The target is a SEL1-like repeat protein from unclassified Acinetobacter, and the sequence may be one domain of it: MNKKTILALCLSAVFLMACSSKEQREFKSALKIAQSGDATAQMKVGDLYLSGTGTEQNIEQSVHWYKAAADQGTTVAFAWLMTQAYQGNSHADQVIRKMQQDGNIFLAHWVLDLAKKNS
The starting binder is a nanobody, numbered sequentially from its first residue: QVQLVESGGGLVQPGGSLRLSCAASGSISRLLVVGWYRQAPGEQRESVASMFFNGLTFYADSVKGRFTISRDNAKNTVALQMNSLKPEDTAVYYCHAAKLRGRDIDEYWGQGTQVTVSS

Predicted structure:
Amino acid sequence: MNKKTILALCLSAVFLMACSSKEQREFKSALKIAQSGDATAQMKVGDLYLSGTGTEQNIEQSVHWYKAAADQGTTVAFAWLMTQAYQGNSHADQVIRKMQQDGNIFLAHWVLDLAKKNS
Amino acid sequence: QVQLVESGGGLVQPGGSLRLSCAASGSISRLLVVGWYRQAPGEQRESVASMFFNGLTFYADSVKGRFTISRDNAKNTVALQMNSLKPEDTAVYYCHAAKLRGRDIDEYWGQGTQVTVSS
């Protein structure tokens, strides 16, 4: 390989490493906010685990963080969990079943609000 | 599209029983949730009982132990068995279904069936 070809390969590798590092910093930042209890950040971390962005893909961790947001009454998180269970995500199905067994008041409220009277 | 048709409403004395039925034009096994709502005059529509695709059921506190939701996927029907009826159960009862379409939830409603509990 000539010098121009070696340089092009090195620049591509550096660019990929810089993008990976940026994604890792963004993941770590979102995780810190999620750990403090922010429901939006918890759903963001769930999305990052689901896609493997800034972290190794982990479906179980994705569901874990969406459950944390749902446990705070976040309607979008319940919809996400139900959608995932419907699409075959067994972790999401298990979480919803456990929430129902435990009498989770936010899940009950989500069911009651599912249909708006003007929908 | 899903079309829903209710039957089984009527007049009954306190302590009596009724069984509501809802026939669906499409497969109910592919729906996220099916269930029953009710609306009394001057009141907001409220959830009575729901059954999710995975068999999980939810009941309003006011009907727990008295009402039972069931479905028959082969017949594409959803039923509500109502026992120990009280005057406060008087309402129009609506069959309801929700279907996932990508990230959106599409809702379908029956026309309603009147239940009247009176001496």

Every structure here, and every effect on binding, is a computer prediction rather than a measurement.

What happens if the binder's Phe52 gains a hydroxyl and its Asn54 gains a negative charge, as Phe52Tyr + Asn54Asp? Both residues sit in CDR2. In the parent, Phe52 packs against the target's Met82, Trp110 and Val111, while Asn54 hydrogen-bonds to Asp93, lies against Arg97 and reaches Arg97 again through its backbone. The pair is computed to be unfavorable, so the parent stays as it is. The modelled complex is too uncertain to read new contacts from. One likely problem is charge: an aspartate at 54 would face the target's own Asp93.

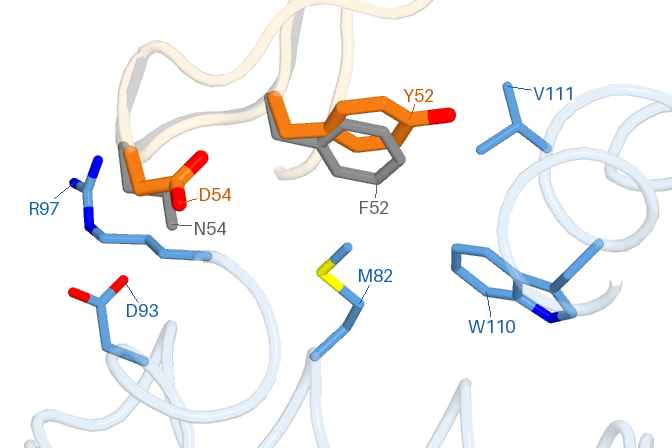
Phe52Tyr + Asn54Asp, with the old side chains in gray, the new ones in orange and the target's Met82, Asp93, Arg97, Trp110 and Val111 in blue; the variant is laid onto the earlier design's pose. Only one of the repeated predictions is pictured each time, with dashes for its possible hydrogen bonds; the description keeps to bonds found in a majority of the models.

Can the binder take a charge in CDR1 while giving one up in CDR3? The variant is Leu31Glu + Glu107Ser. Leu31 only grazes the target's Tyr86, and Glu107 rests on Ala115. This exchange is predicted to strengthen binding, and both mutations pass into the parent. Glu31 still only grazes Tyr86. Ser107 now sits against the target's Asn118, and His96, also in CDR3, loses its contact with Ala115. Perhaps a small polar side chain suits the edge near Asn118 better than a charged one, but the two changes are not separated.

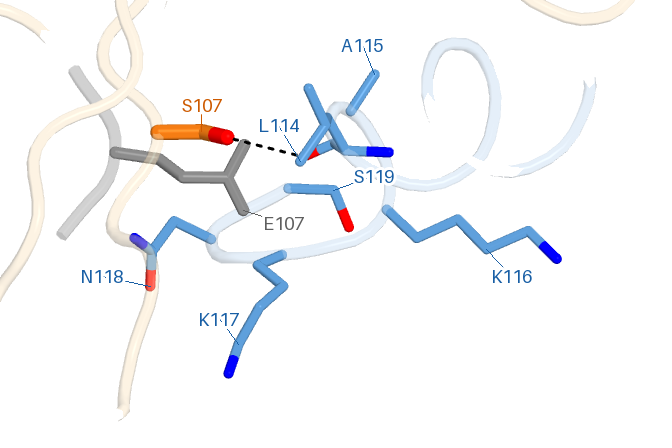
Glu107Ser, with the target's Leu114, Ala115, Lys116, Lys117, Asn118 and Ser119.

Suppose a positive charge moves, in effect, from CDR1 to CDR2: Arg30Ser + Phe53Arg. How would the target's Tyr86 respond? In the parent, Arg30 hydrogen-bonds to Tyr86 through its backbone, and Phe53 packs on Ala85 and Tyr86. The answer is a large predicted loss of binding, and the parent is kept. No trustworthy set of new contacts emerges. A plausible reason is that arginine is a poor replacement for a greasy ring resting on alanine and tyrosine.

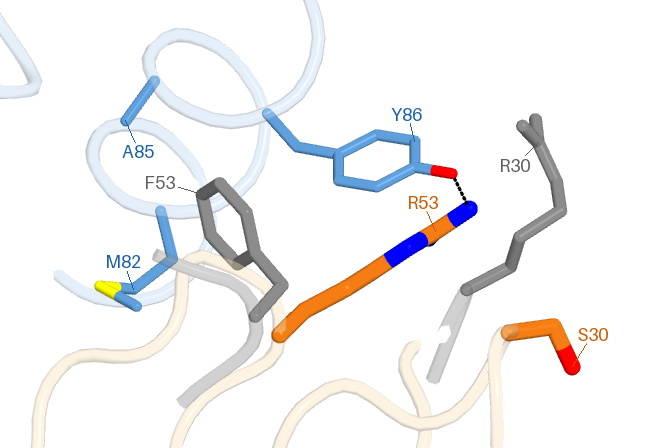
Arg30Ser + Phe53Arg, with the target's Met82, Ala85 and Tyr86.

Would a lysine at 52 and a larger, aromatic side chain at 56 suit the middle of CDR2? The variant is Phe52Lys + Leu56Tyr. Phe52 lies on the target's Met82, Trp110 and Val111; Leu56 covers Ile96, Arg97 and Gln100. The combination is computed to be strongly unfavorable and is dropped. Its pose, too, is unreliable. Placing a charged lysine among largely hydrophobic residues probably costs something, though the share due to Leu56Tyr is unknown.

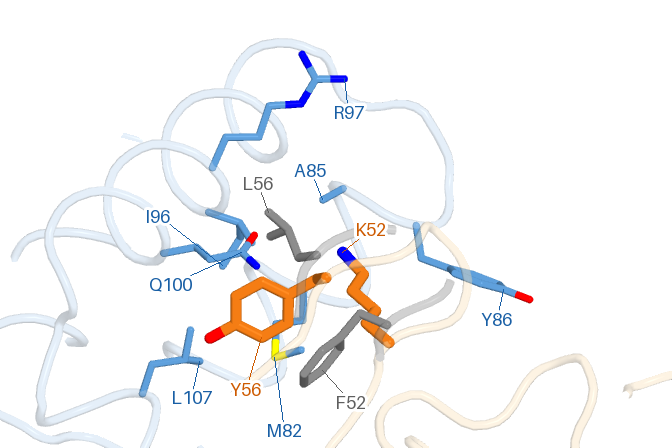
Phe52Lys + Leu56Tyr, with the target's Met82, Ala85, Tyr86, Ile96, Arg97, Gln100 and Leu107.

Leu32 in CDR1 and Asp106 in CDR3 do little in the parent, the first brushing the target's Met82 and the second its Asn118. Does that make them free to change, as Leu32Arg + Asp106Ser? Binding is predicted to weaken, and the parent is unchanged. Neither new residue holds a stable contact. Leu100 in CDR3 lets go of Thr83 and Tyr86, while Arg103 picks up Val76. The likely lesson is that arginine is too polar for a spot beside methionine, and that a light contact can still matter.

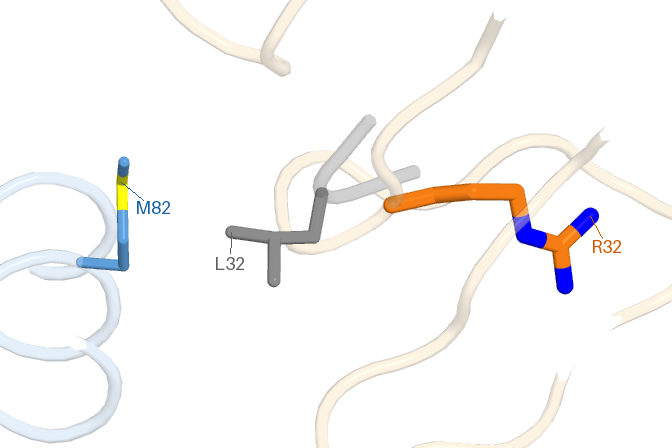
Leu32Arg, with the target's Met82.

What if position 52 stays hydrophobic but loses its ring, while position 107 gains a methyl group? That is Phe52Leu + Ser107Thr. Phe52 still packs on the target's Met82, Trp110 and Val111, and Ser107 on Asn118. Here the computed change is strongly favorable, and both mutations are carried forward. Leu52 keeps only Met82, and Thr107 moves to Ala115. Meanwhile two framework side chains, Tyr37 and Ser47, form hydrogen bonds to the backbone of Leu112, and Tyr37 also packs on Lys116. Since position 52 itself touches less, the gain may come from this better seating of the framework; which mutation allows it is not shown.

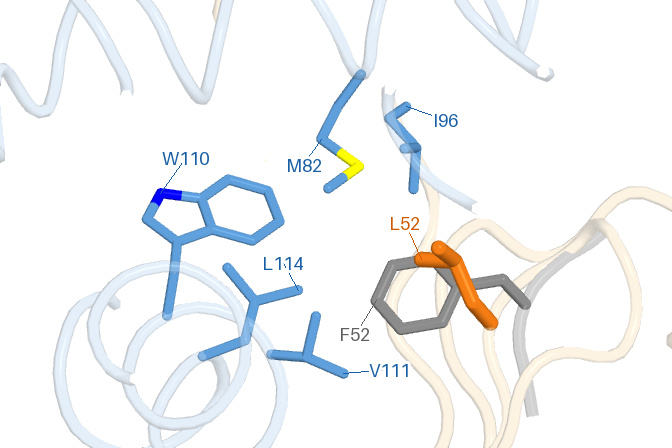
Phe52Leu, with the target's Met82, Ile96, Trp110, Val111 and Leu114.

Is more surface at the tip of CDR2 worth having? Consider Asn54Tyr + Thr57Leu. Asn54 bonds to the target's Asp93 and, through its backbone, to Arg97, which it also packs against; Thr57 offers a backbone hydrogen bond to Gln100. The variant is predicted to weaken binding severely, so the parent stands. Tyr54 does spread over Ala85, Asp93, Ile96 and Arg97 and keeps a hydrogen bond to Asp93. But the backbone bonds to Arg97 and Gln100 vanish, as do Arg30's to Tyr86 and Tyr37's contacts with Leu112 and Lys116. Added area apparently does not repay those lost polar contacts.

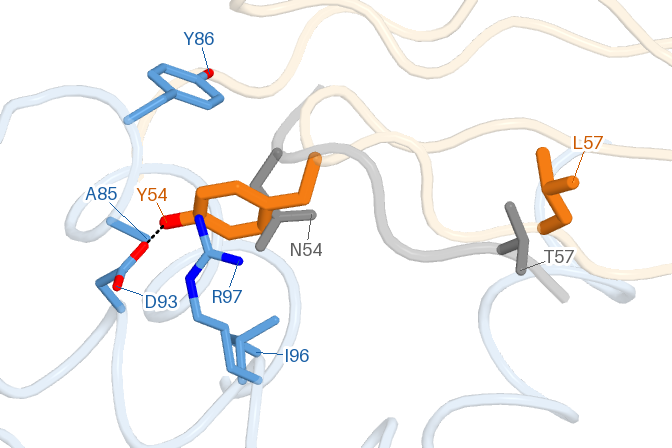
Asn54Tyr + Thr57Leu, with the target's Ala85, Tyr86, Asp93, Ile96 and Arg97.

If leucine is tolerated at 52, could valine serve as well, with histidine replacing the phenylalanine at 58? In Leu52Val + Phe58His, the old Leu52 packs on Met82, and the old Phe58 sits among the target's Gln100, Leu107, Ala108, Val111 and Leu112. Together the mutations are computed to be highly unfavorable, and neither is kept. The new contacts cannot be read with confidence. Histidine is more polar than phenylalanine, which probably fits this mostly greasy pocket badly, and valine is shorter than leucine.

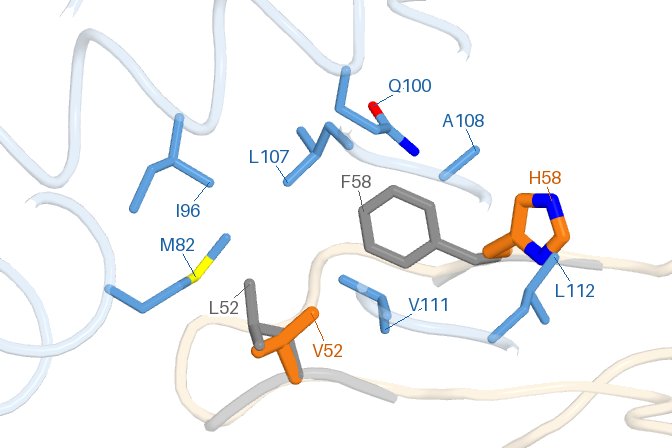
Leu52Val + Phe58His, with the target's Met82, Ile96, Gln100, Leu107, Ala108, Val111 and Leu112; the variant is laid onto the earlier design's pose.

Does tyrosine at 54 fare differently beside a lysine at 30? The variant is Arg30Lys + Asn54Tyr. Arg30 gives its backbone hydrogen bond to the target's Tyr86, and Asn54 holds Asp93 and Arg97 as before. Again a large loss is predicted, and the parent remains. Lys30 keeps the backbone bond and packs on Tyr86, so that contact is not what fails. Tyr54 packs on Ile96 and Arg97 but has neither of asparagine's hydrogen bonds, a likely part of the cost. Arg103 gains a salt bridge to Asp47, yet Tyr37, Ile105 and Thr107 lose contacts with Lys116, Asn118 and Ala115.

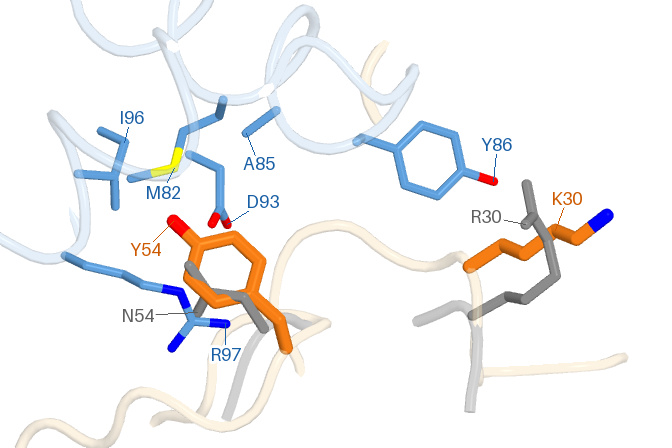
Arg30Lys + Asn54Tyr, with the target's Met82, Ala85, Tyr86, Asp93, Ile96 and Arg97.

Now take a serine at 30 and a ring at 100: Arg30Ser + Leu100Phe. Arg30 contributes its backbone bond to Tyr86, and Leu100 packs on the target's Thr83. What does the swap bring? Practically nothing: it is computed to be neutral, and the parent is not replaced. Ser30 preserves the backbone bond, as expected when the side chain is not the part involved. Phe100 reaches Met82, Thr83 and Tyr86, but that broader contact yields no predicted gain.

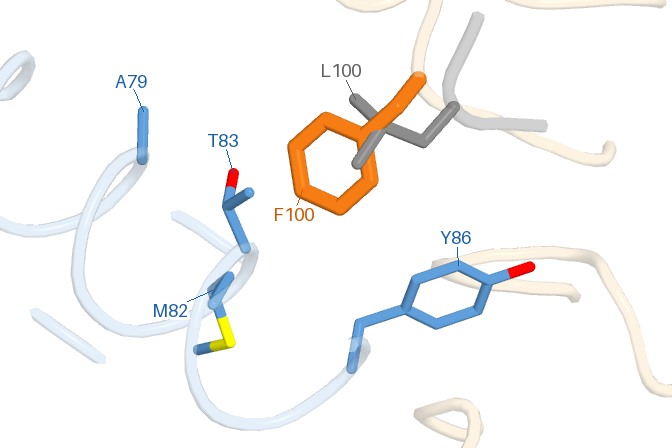
Leu100Phe, with the target's Ala79, Met82, Thr83 and Tyr86.

And if the same serine comes with a smaller residue at 96, as Arg30Ser + His96Thr? Arg30 again offers its backbone to Tyr86, and His96 packs on the target's Ala115. This variant is predicted to strengthen binding, and it becomes the parent. Ser30 keeps its backbone bond, and Thr96 still rests on Ala115. Around them, Leu32 packs on Tyr86, Ser50 on Val111, and Tyr37's side chain hydrogen-bonds to the backbone of Lys116. A compact threonine may simply sit more easily against a small alanine, though the mutations were made together.

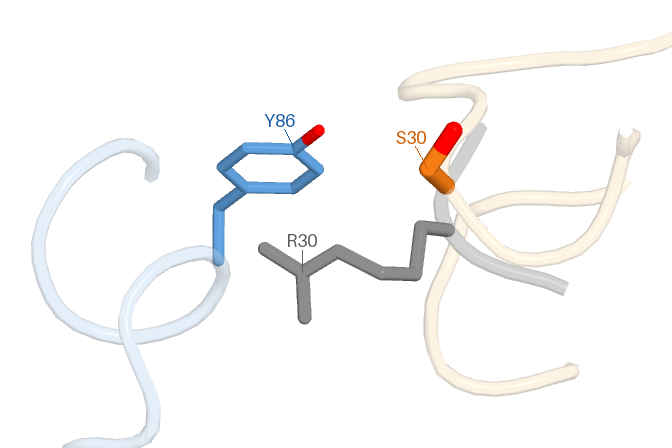
Arg30Ser, with the target's Tyr86.

Can residues with no lasting target contact be altered freely? Ser29Ile + Val34Met tests two of them, both in CDR1. The result is computed to be unfavorable, and the parent holds. The new side chains do not settle on the target either. Their neighbors change instead: Ser30 loses its backbone bond to Tyr86, and Leu32 leaves Tyr86 and Leu114, while Glu31 gains Tyr86, Leu52 gains Val111 and Tyr37 bonds to the backbone of Ala115. Bulkier side chains may disturb the loop from behind.

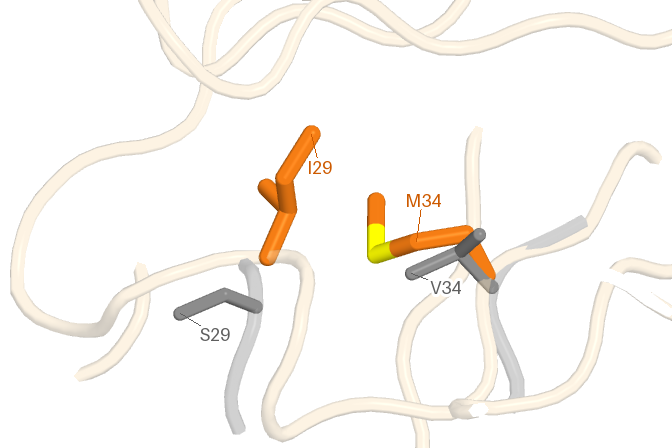
Ser29Ile + Val34Met, with the old binder laid onto the new pose and no target residue close enough to be drawn.

What does a polar side chain do at 100, in Ser29Ile + Leu100Gln? Ser29 makes no steady contact, and Leu100 packs on the target's Tyr86. A severe weakening is predicted, so neither mutation is retained. Gln100 gains a hydrogen bond to Thr83 but gives up Tyr86. Ser30 and Leu32 lose the same contacts as in the previous variant, which also carried Ser29Ile. Exchanging a greasy contact for a polar one probably adds to the damage, but the shares cannot be separated.

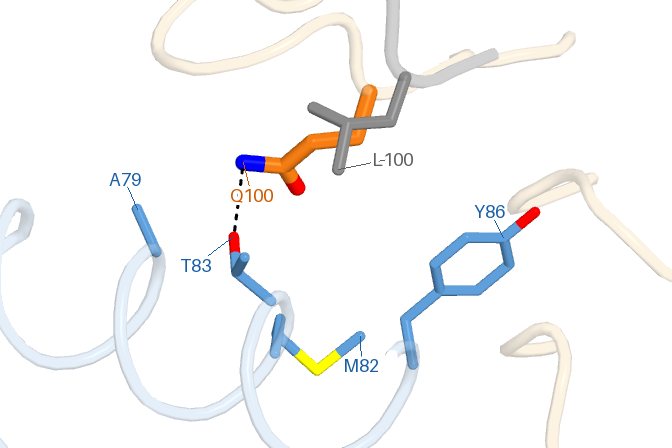
Leu100Gln, with the target's Ala79, Met82, Thr83 and Tyr86.

Could the binder accept a negative charge at 50 and a stiffer residue at 98? In Ser50Asp + Ala98Pro, the original Ser50 touches the target's Val111 and Leu112, and Ala98 touches Leu114. The pair is computed to be strongly unfavorable and is set aside. The whole pose shifts. Asp50 retains Val111 only, and Pro98 packs on Leu114 and Ala115, but Leu32, Val33 and Tyr37 lose contacts with Leu114, Val111 and the Lys116 backbone. A charge facing valine and leucine is a likely cause.

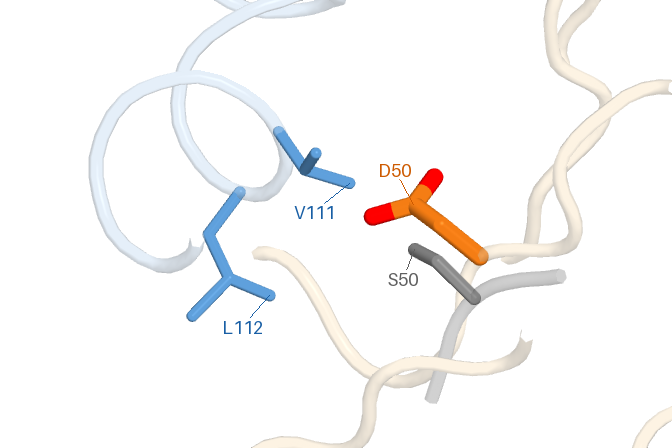
Ser50Asp, with the target's Val111 and Leu112.

Is it the length of Leu52 that matters, or its greasiness? Leu52Gln + Ile105Leu puts a polar side chain there. Leu52 packs on the target's Met82, and Ile105, in CDR3, on Asn118. Binding is predicted to weaken greatly, and the parent survives. No dependable contacts can be read. Glutamine's polarity is a poor match for methionine, a reasonable suspicion that the paired Ile105Leu leaves unproven.

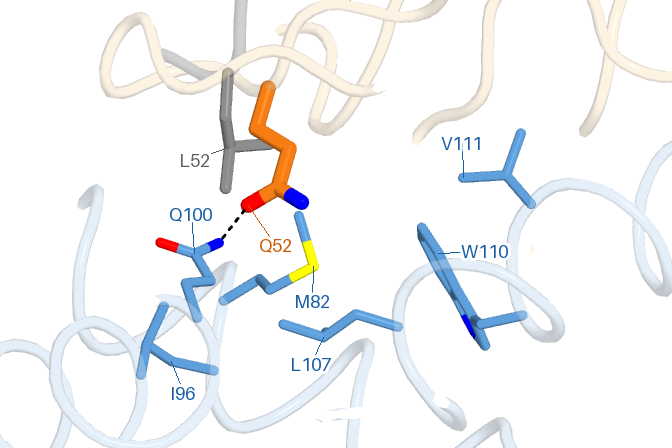
Leu52Gln, with the target's Met82, Ile96, Gln100, Leu107, Trp110 and Val111.

Position 52 took leucine in place of phenylalanine; would 58 do the same, with valine at 98? The variant is Phe58Leu + Ala98Val. Phe58 packs on Gln100, Leu107, Ala108, Val111 and Leu112, and Ala98 on Leu114. The predicted effect is a large loss, and the parent is retained. Leu58 holds only Val111, Val98 merely skims Leu114, and Val33 loses both Val111 and Leu114. The smaller leucine probably cannot fill the space the ring occupied.

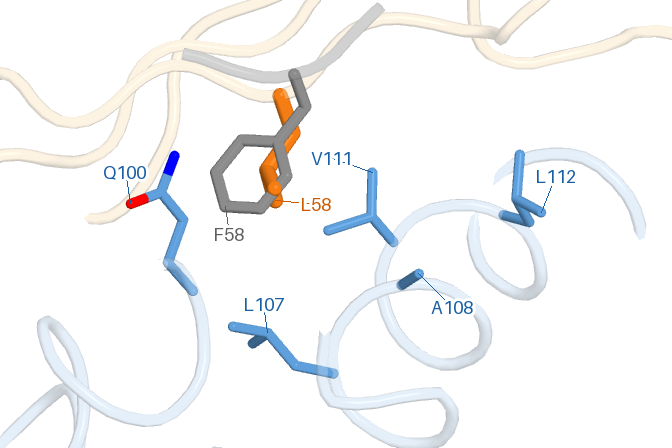
Phe58Leu, with the target's Gln100, Leu107, Ala108, Val111 and Leu112.

Finally, does Thr96 need its hydroxyl, and Tyr59 its ring? In Tyr59Asn + Thr96Val, Tyr59 scarcely meets the target's Leu112, while Thr96 packs on Ala115. The combination is computed to be neutral, and the parent is left alone. Asn59 and Val96 keep those same contacts; only Ser50's hold on Val111 is lost. Against alanine, threonine and valine, similar in size, seem interchangeable.

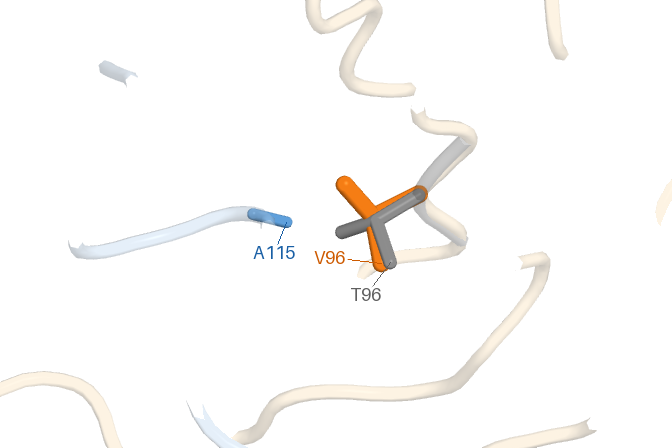
Thr96Val, with the target's Ala115.

The best design therefore carries Arg30Ser, Leu31Glu, Phe52Leu, His96Thr and Glu107Thr, and is computed to be far more favorable than the starting nanobody: QVQLVESGGGLVQPGGSLRLSCAASGSISSELVVGWYRQAPGEQRESVASMLFNGLTFYADSVKGRFTISRDNAKNTVALQMNSLKPEDTAVYYCTAAKLRGRDIDTYWGQGTQVTVSS

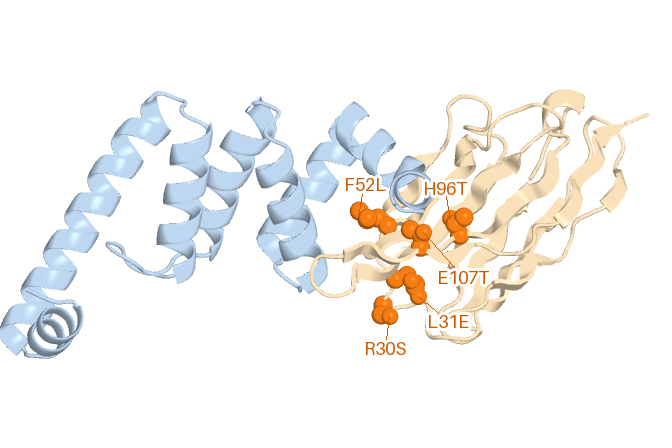
The whole final complex, with the target in pale blue, the binder in pale orange and the side chains that differ from the start as orange spheres.

What does this target want from a binder? The predictions favor a CDR2 that is greasy where it meets the helices and polar at its tip. Phenylalanine suits 58, where histidine and leucine both appear in much weaker variants. Leucine is the best choice seen at 52, by Met82; tyrosine, lysine, valine and glutamine all came in losing pairs. Phe53 belongs on Ala85 and Tyr86, and arginine there looks harmful, since Arg30Ser is tolerated in other company. Asn54 should stay, for Asp93 and Arg97: aspartate and tyrosine both accompany losses. In CDR1, position 30 works through its backbone, so serine suffices, while 32 is better hydrophobic than arginine. In CDR3, small residues such as threonine fit 96 and 107 near Ala115 and Asn118, and 100 favors a hydrophobic side chain. What to avoid is charge against the Val111 and Leu112 surface, bulk bought at the price of hydrogen bonds, and careless changes behind CDR1. Most mutations were tested in pairs, so these remain leanings, not proofs.